# Side chains at the interface of a nanobody and a DUF2087 protein

The target was a DUF2087 domain-containing protein from Chloroflexota: MRVVSLEINPSYYRKLFAQWTSNHPSLPEFPEDQKQRLVALHFVMMAFEEGVDYSEEDLNQGIRDRNLFATDHVQIRLSLINNGFLIQIKGSGTDSYRPSRLYLNKANWDPSIPGIS

The starting binder was a nanobody: QVQLVESGGALVQPGGSLRLSCAASGFTSLPSILRWYRQAPGKEREWVAGILSEDGETSYEDSVEGRFTISRDDARNTVYLQMNSLKPEDTAVYYCTKMIIDRELVGVKNYWGQGTQVTVSS

In silico complex, binder last:
Amino acid sequence: MRVVSLEINPSYYRKLFAQWTSNHPSLPEFPEDQKQRLVALHFVMMAFEEGVDYSEEDLNQGIRDRNLFATDHVQIRLSLINNGFLIQIKGSGTDSYRPSRLYLNKANWDPSIPGIS
Amino acid sequence: QVQLVESGGALVQPGGSLRLSCAASGFTSLPSILRWYRQAPGKEREWVAGILSEDGETSYEDSVEGRFTISRDDARNTVYLQMNSLKPEDTAVYYCTKMIIDRELVGVKNYWGQGTQVTVSS
Repeated sequence: MRVVSLEINPSYYRKLFAQWTSNHPSLPEFPEDQKQRLVALHFVMMAFEEGVDYSEEDLNQGIRDRNLFATDHVQIRLSLINNGFLIQIKGSGTDSYRPSRLYLNKANWDPSIPGIS
Repeated sequence: QVQLVESGGALVQPGGSLRLSCAASGFTSLPSILRWYRQAPGKEREWVAGILSEDGETSYEDSVEGRFTISRDDARNTVYLQMNSLKPEDTAVYYCTKMIIDRELVGVKNYWGQGTQVTVSS
């Protein structure tokens, strides 16, 4: 079986960040491309510490604080869960959220990128 | 820590003018983009205008271009939205936002104000 792997290195990461933060009259749309999407989600996850469980309110605020895109925090949170950056922990009244490293399996991440190693 | 406070919203007649202010505290030398958004009742928030801190470059949504002007007063840490030829469809809560960009650390921080109500009524 042939496995196709995505390669994410620091220059690609910085290139996307520069593109997304360049002079735009409005915020860019959340990327459709899976490789770009992984970088966008990793960037948001840098707001959060491993080993900490976050309330929905605190998680949403952390997402809003780093959001580069026109897409709202709810859709970004769902994408974080679906791509292995975040685990939703069902509670009796409200959910909590835990950072996850499962996303590392979706690409070959250069270990010099912050948060990878 | 940046705080943003909007002011200047009022009730005006069609064809009238208003100037909104967005006063910022907690100044930083990092590049930033200050944007105005508006939200009418029952509608999604929409971008109106933006200004870059580095060179003062401005941009506008098509429906307000030629009528609205964004400007800044660096001495007062304040950005303005001059709104002329106001129409009933301009009725909304107006928000300023500021995105501070750190390209060395690959980071951003977004700040929002509380909003100021603009009503254009015949």

Residues are numbered sequentially along each chain, without an antibody numbering scheme. All structures and effects on binding are a prediction model's presumably reasonable guesses; none was measured.

The nanobody's CDR3 loop lay against a helical patch of the target (Tyr13, Arg14, Phe17, Thr21 and Phe43) and the stretch from Arg64 to Leu68. CDR1, CDR2 and framework Trp47 met a target loop spanning Ser22 to Leu27. Each variant was made from, and compared with, the best design so far, called the reference.

## 1. Glu104Asn

Glu104 in CDR3 only grazed target Arg14. Replacing it with asparagine was predicted to weaken binding, and the start remained the reference. The variant could not be placed reliably, but losing a negative charge near the arginine may have mattered.

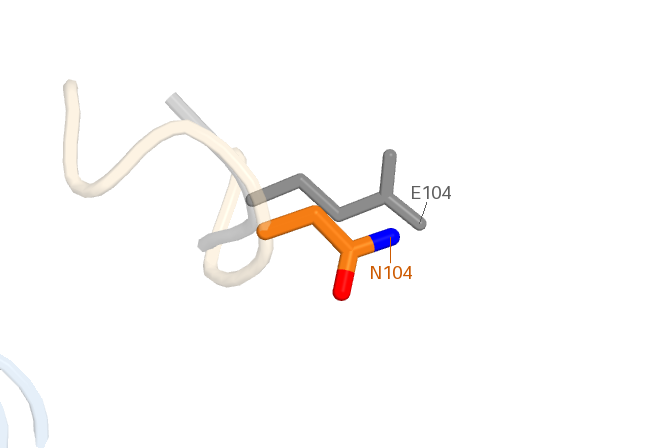
Glu104Asn, with the old side chain gray and the new orange; target residues, blue in other close-ups, are too distant to appear. The close-ups each come from a single predicted structure, whose polar contacts are dashed; a bond that most other predictions lack is treated as absent in the text.

## 2. Arg35Gly and Asn110Arg

Arg35 in CDR1 rested on target Leu27, while Asn110 in CDR3 hydrogen-bonded to the target backbone at Arg64, Asp65 and Asn67. These substitutions were expected to hurt and were dropped. No dependable pose emerged. Glycine removes a packing surface, and arginine may be too long to reproduce asparagine's bonds.

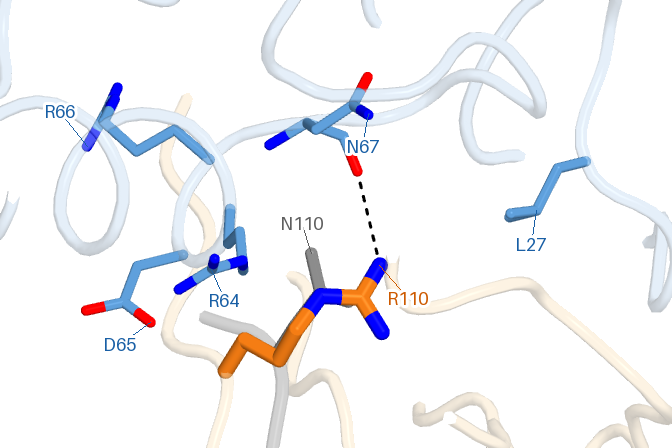
Asn110Arg with target Leu27 and Arg64 through Asn67.

## 3. Ser59Leu and Val108Leu

Ser59 in CDR2 touched target Pro25, and Val108 in CDR3 sat among target Phe17, Phe43, Arg66 and Leu68. With leucine at both positions, predicted binding weakened. The new geometry was uncertain, so crowding around position 108 is only one possible cause.

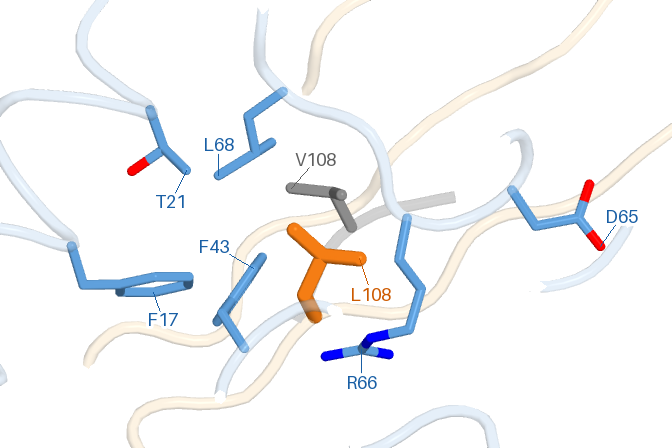
Val108Leu among target Phe17, Phe43, Arg66 and Leu68.

## 4. Ser59Pro, Ile101Val and Arg103Lys

Binder Ser59 met target Pro25. In CDR3, Ile101 lay against target Phe17 and Thr21, and Arg103 hydrogen-bonded to the Thr21 backbone. The combination was predicted to weaken binding and gave no trustworthy complex. Even conservative substitutions can cost something: valine offers less surface than isoleucine, and lysine fewer hydrogen-bond donors than arginine.

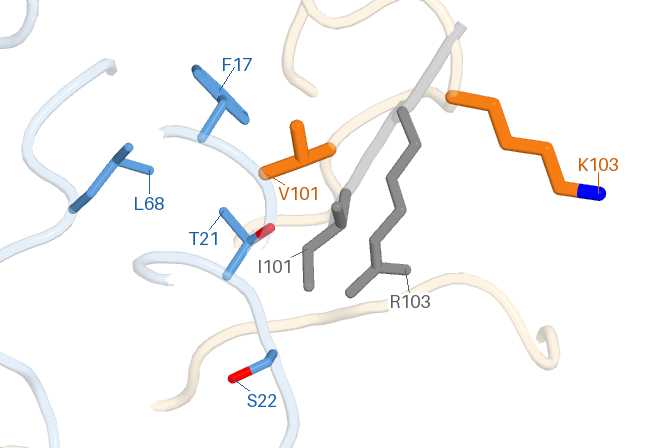
Arg103Lys and Ile101Val with target Phe17, Thr21, Ser22 and Leu68.

## 5. Arg103Tyr and Lys109Arg

Both substitutions fell in CDR3, where Arg103 bonded to the backbone of target Thr21 and Lys109 leaned on target Asp65. Together they were expected to hurt. The new contacts were unresolved, though position 103 lost its charge and seems the likelier cause.

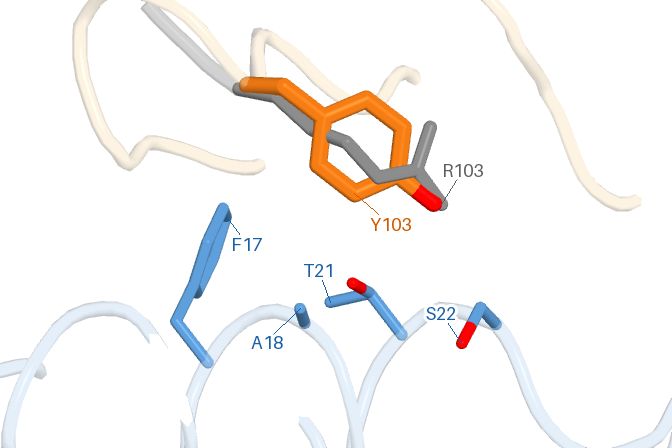
Arg103Tyr beside target Phe17, Ala18, Thr21 and Ser22.

## 6. Ile33Asn, Arg35Asn and Asn110Trp

In CDR1, Ile33 brushed target Thr21 and Ser22, and Arg35 contacted target Leu27. Binder Asn110 bonded to the target backbone around Asp65. Weaker binding was predicted, with no reliable placement. Tryptophan lacks the small amide that suited that backbone, but its effect could not be separated from the others.

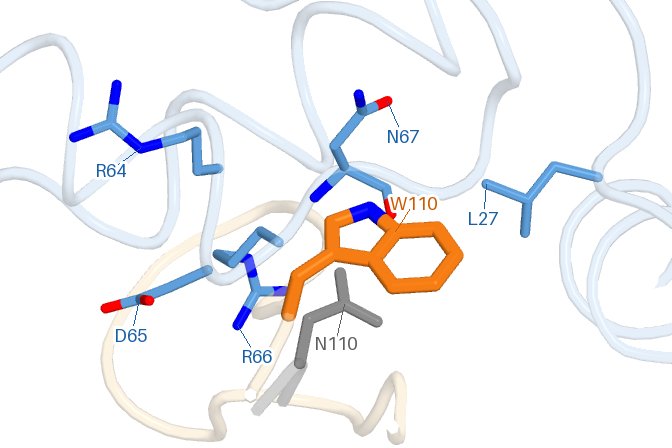
Asn110Trp, laid onto the reference pose, with target Leu27 and Arg64 through Asn67.

## 7. Met99His and Val106Tyr

In CDR3, Met99 touched target Leu68, and Val106 nestled against target Tyr13, Arg14, Phe17 and Phe43. This pair was expected to hurt binding. Both substitutions put polar rings at largely nonpolar contacts, a possible penalty that the uncertain structure could not confirm.

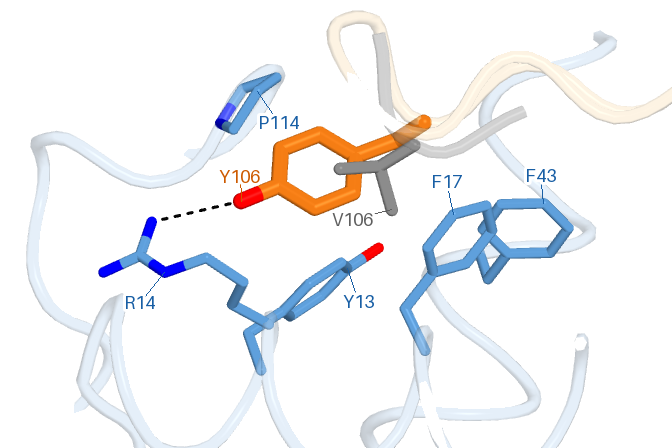
Val106Tyr with target Tyr13, Arg14, Phe17 and Phe43.

## 8. Arg35Phe, Met99Ala and Ile101Ser

Binder Arg35 lay on target Leu27, binder Met99 on target Leu68, and binder Ile101 on target Phe17 and Thr21. Replacing all three was predicted to weaken binding, so the start was still the reference. No clear pose resulted; shortening the two CDR3 side chains plausibly removed useful hydrophobic surface.

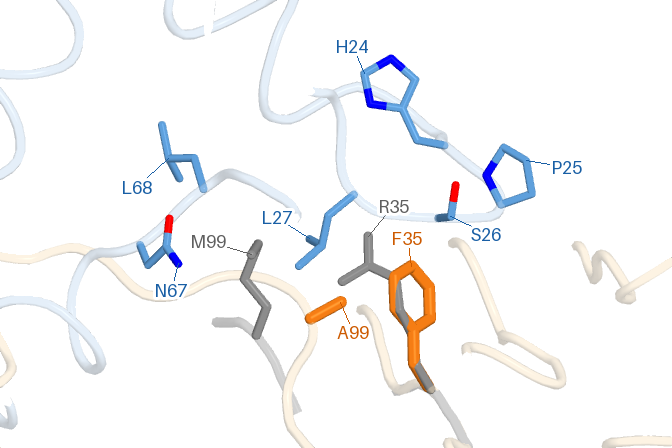
Arg35Phe and Met99Ala, laid onto the reference pose, with target His24 through Leu27, Asn67 and Leu68.

## 9. Asp55Ser, Glu57Gly and Ser59His

In CDR2, Asp55 had no consistent partner, Glu57 skimmed target Asn23, and Ser59 met target Pro25. These substitutions were predicted to strengthen binding greatly, and the variant became the reference.

The pose shifted. Ser55 hydrogen-bonded to target Asn23 and the His24 backbone, Gly57 lightly touched the same loop, and His59 rested on target Leu27 and Ala70. Binder Ile33 now met target Leu27, binder Arg35 left it to bond with the target backbone at Asn67 and Phe69, and binder Trp47 released target Pro25. Replacing two carboxylates with small neutral residues may have let CDR2 settle against the loop, although no single substitution can be credited.

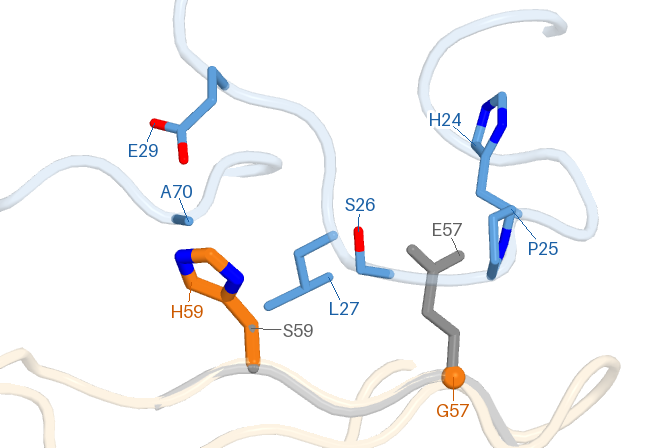
Ser59His and Glu57Gly, with the old binder laid onto the new pose, near target His24 through Leu27 and Ala70.

## 10. Met99Trp

In the shifted pose, binder Met99 lay against target Arg66. Tryptophan here was expected to hurt severely, and methionine stayed. The complex could not be modelled with confidence; a rigid indole probably did not fit where a flexible chain had.

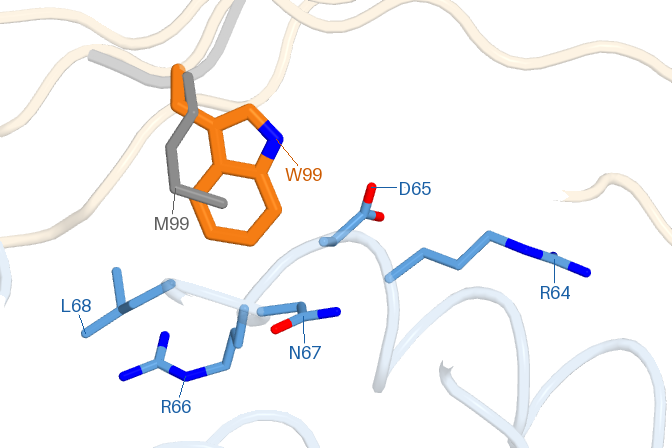
Met99Trp, laid onto the reference pose, with target Arg64 through Leu68.

## 11. Gly107Asp

Gly107 in CDR3 made only glancing contact with target Phe17 and Phe43. Aspartate was predicted to strengthen binding and was carried forward. It formed a salt bridge with target Arg66, the likely source of the gain, since glycine had offered that charge no partner. Binder Met99 and Trp47 gained contact with target Asp65 and Ala70, respectively, and binder Asn110 exchanged a bond to the Asp65 backbone for one to its side chain.

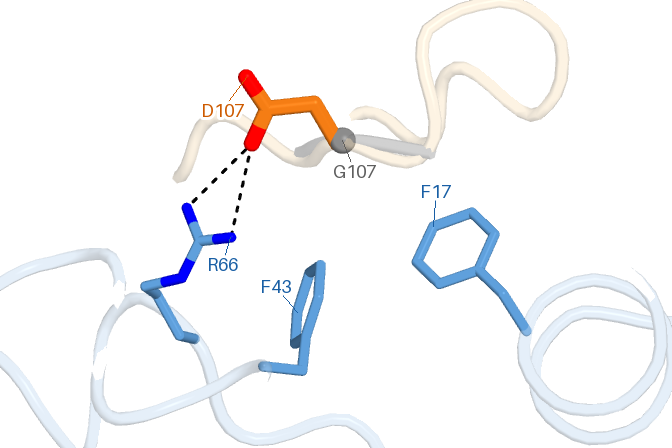
Gly107Asp with target Phe17, Phe43 and Arg66.

## 12. Leu52Tyr, Ile101Leu and Asp107Tyr

Leu52 in CDR2 touched target His24 and Leu27, binder Ile101 covered target Phe17 and Thr21, and binder Asp107 paired with target Arg66. The three substitutions were expected to hurt and were not kept. Tyr52 added a hydrogen bond to the backbone of target Trp20, but Leu101 lost contact with Phe17 and Tyr107 gave up the salt bridge. Those losses presumably outweighed the new bond.

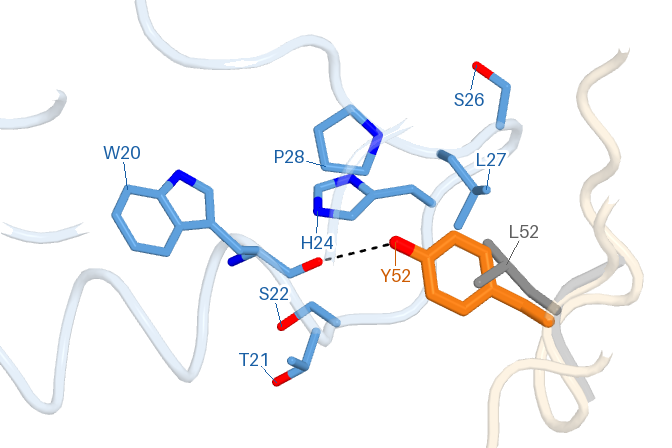
Leu52Tyr near target Trp20, His24, Ser26 and Leu27.

## 13. Arg103Phe

Binder Arg103 hydrogen-bonded to the side chain and backbone of target Thr21 and, through its own backbone, to target Arg14. Phenylalanine was predicted to weaken binding sharply. Its ring lay on target Phe17, Ala18 and Thr21, the hydrogen bonds disappeared, and contacts rearranged as far away as CDR2. Nonpolar packing apparently could not replace arginine's polar anchoring.

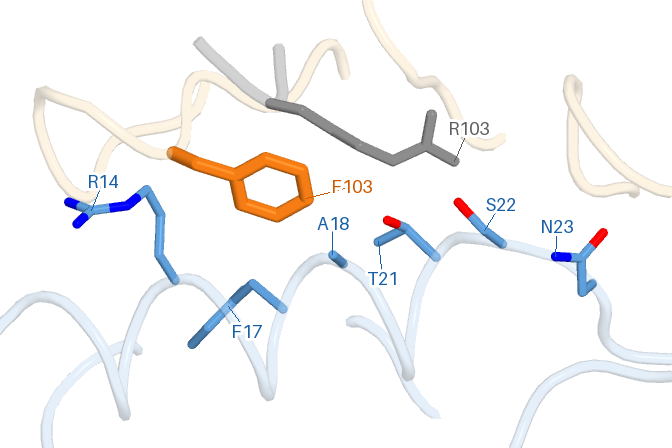
Arg103Phe with target Arg14, Phe17, Ala18 and Thr21.

## 14. Glu54Ser and Ser55Asn

In CDR2, Glu54 leaned on target Asn23, while Ser55 bonded to that residue and the backbone of target His24. This pair was expected to hurt, leaving the reference unchanged. Ser54 gained a hydrogen bond to Asn23, but Asn55 retained only the His24 bond. The smaller serine at position 55 may have fitted this loop more closely.

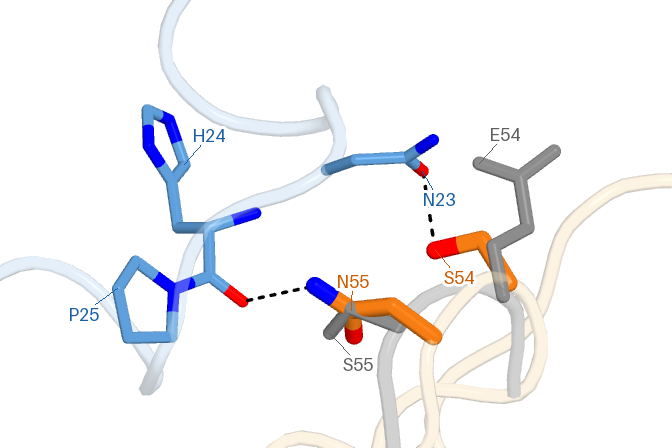
Ser55Asn and Glu54Ser beside target Asn23, His24 and Pro25.

## 15. Gly50Asn and His59Ser

Gly50 in CDR2 had no lasting contact, and binder His59 rested on target Leu27 and Ala70. The substitutions were expected to help, and both entered the reference. Asn50 now met Leu27, while the restored Ser59 scarcely reached target Ser26. Position 50 may have taken over the packing role, but the contacts do not fully explain the gain: several were lost, including binder Arg35's bond to target Phe69.

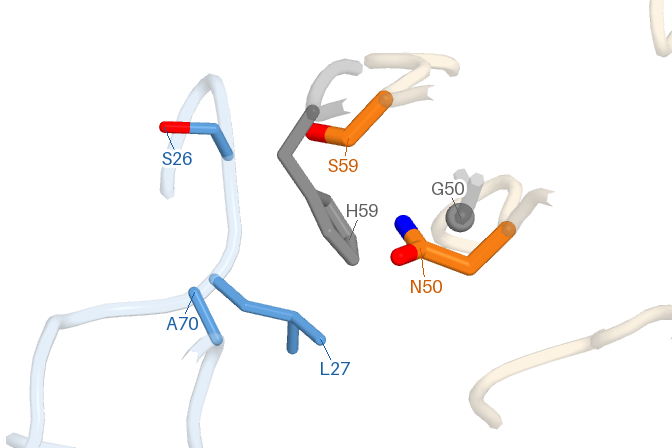
His59Ser and Gly50Asn with target Ser26, Leu27 and Ala70.

## 16. Asp102Phe, Val106Phe and Asn110Val

In CDR3, Asp102 grazed target Phe17, Val106 contacted target Tyr13, Arg14 and Phe17, and Asn110 hydrogen-bonded to target Asp65. Predicted binding weakened, and the variant was set aside. Phe102 gained no real packing, Phe106 lost Tyr13, and Val110 touched Asp65 without bonding to it. In the framework, Arg45 gained a bond to target Gln61, but Glu44 lost its salt bridge to target Arg64. Lost polar contacts were a plausible cause.

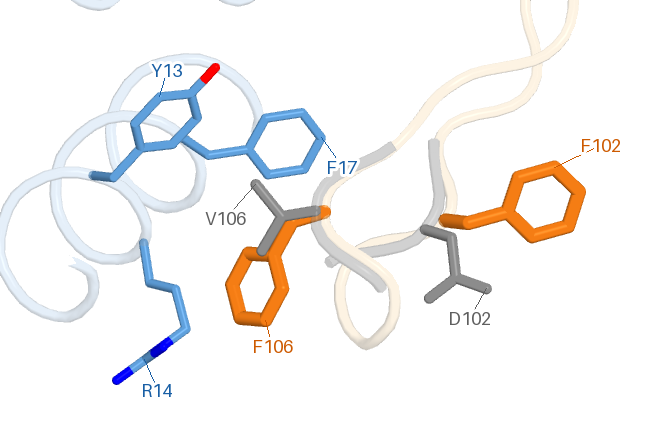
Val106Phe and Asp102Phe with target Tyr13, Arg14 and Phe17.

## 17. Val106Trp

Binder Val106, lying against target Tyr13, Arg14 and Phe17, became tryptophan. Binding was predicted to stay about the same, and the reference kept valine. Trp106 held Arg14 and Phe17 but not Tyr13, while binder Arg103 and Glu104 lost hydrogen bonds. The larger ring's surface may have offset those losses.

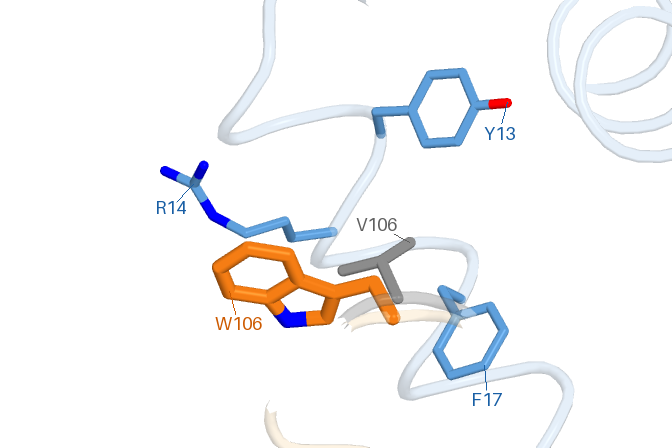
Val106Trp with target Tyr13, Arg14 and Phe17.

## What this target wants from a binder

The best design was variant 15, predicted to bind far more strongly than the start: QVQLVESGGALVQPGGSLRLSCAASGFTSLPSILRWYRQAPGKEREWVANILSESGGTSYEDSVEGRFTISRDDARNTVYLQMNSLKPEDTAVYYCTKMIIDRELVDVKNYWGQGTQVTVSS

It carried Gly50Asn, Asp55Ser, Glu57Gly and Gly107Asp, and its interface was modelled with confidence.

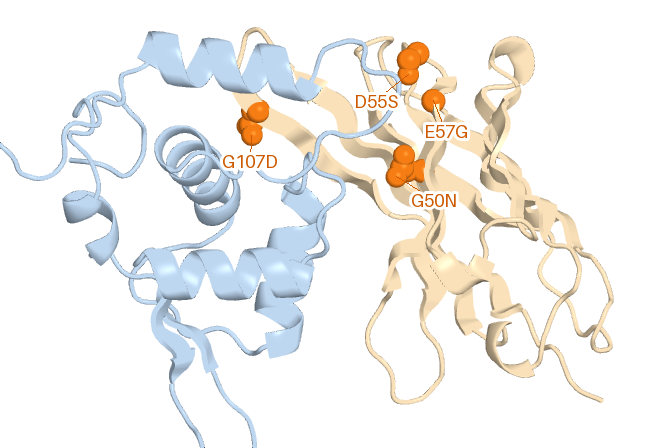
The final complex, with the target pale blue, the binder pale orange, and side chains that differ from the start as orange spheres.

Around target Phe17, the predictions favor hydrophobic packing from binder Ile101, Val106 and Val108, flanked by polar anchors. Single substitutions gave the clearest support to arginine at 103, bonding to target Thr21, and aspartate at 107, pairing with target Arg66. Flexible methionine at 99 was much preferred to tryptophan, whereas position 106 tolerated that ring.

Along the target's Asn23 to Leu27 loop, they favor small neutral residues at binder positions 55 and 57, with Ile33, Asn50 and Leu52 covering Leu27. Near target Arg64 and Asp65, the favored design kept a hydrogen-bonding Asn110 and framework contacts from Tyr37, Glu44, Arg45 and Trp112. These preferences are less certain, because the loop positions changed only in groups and the framework was never varied.

The predictions argue against a bulky ring at 99, trading arginine's hydrogen bonds at 103 for aromatic packing, and removing the negative charge at 104 or 107.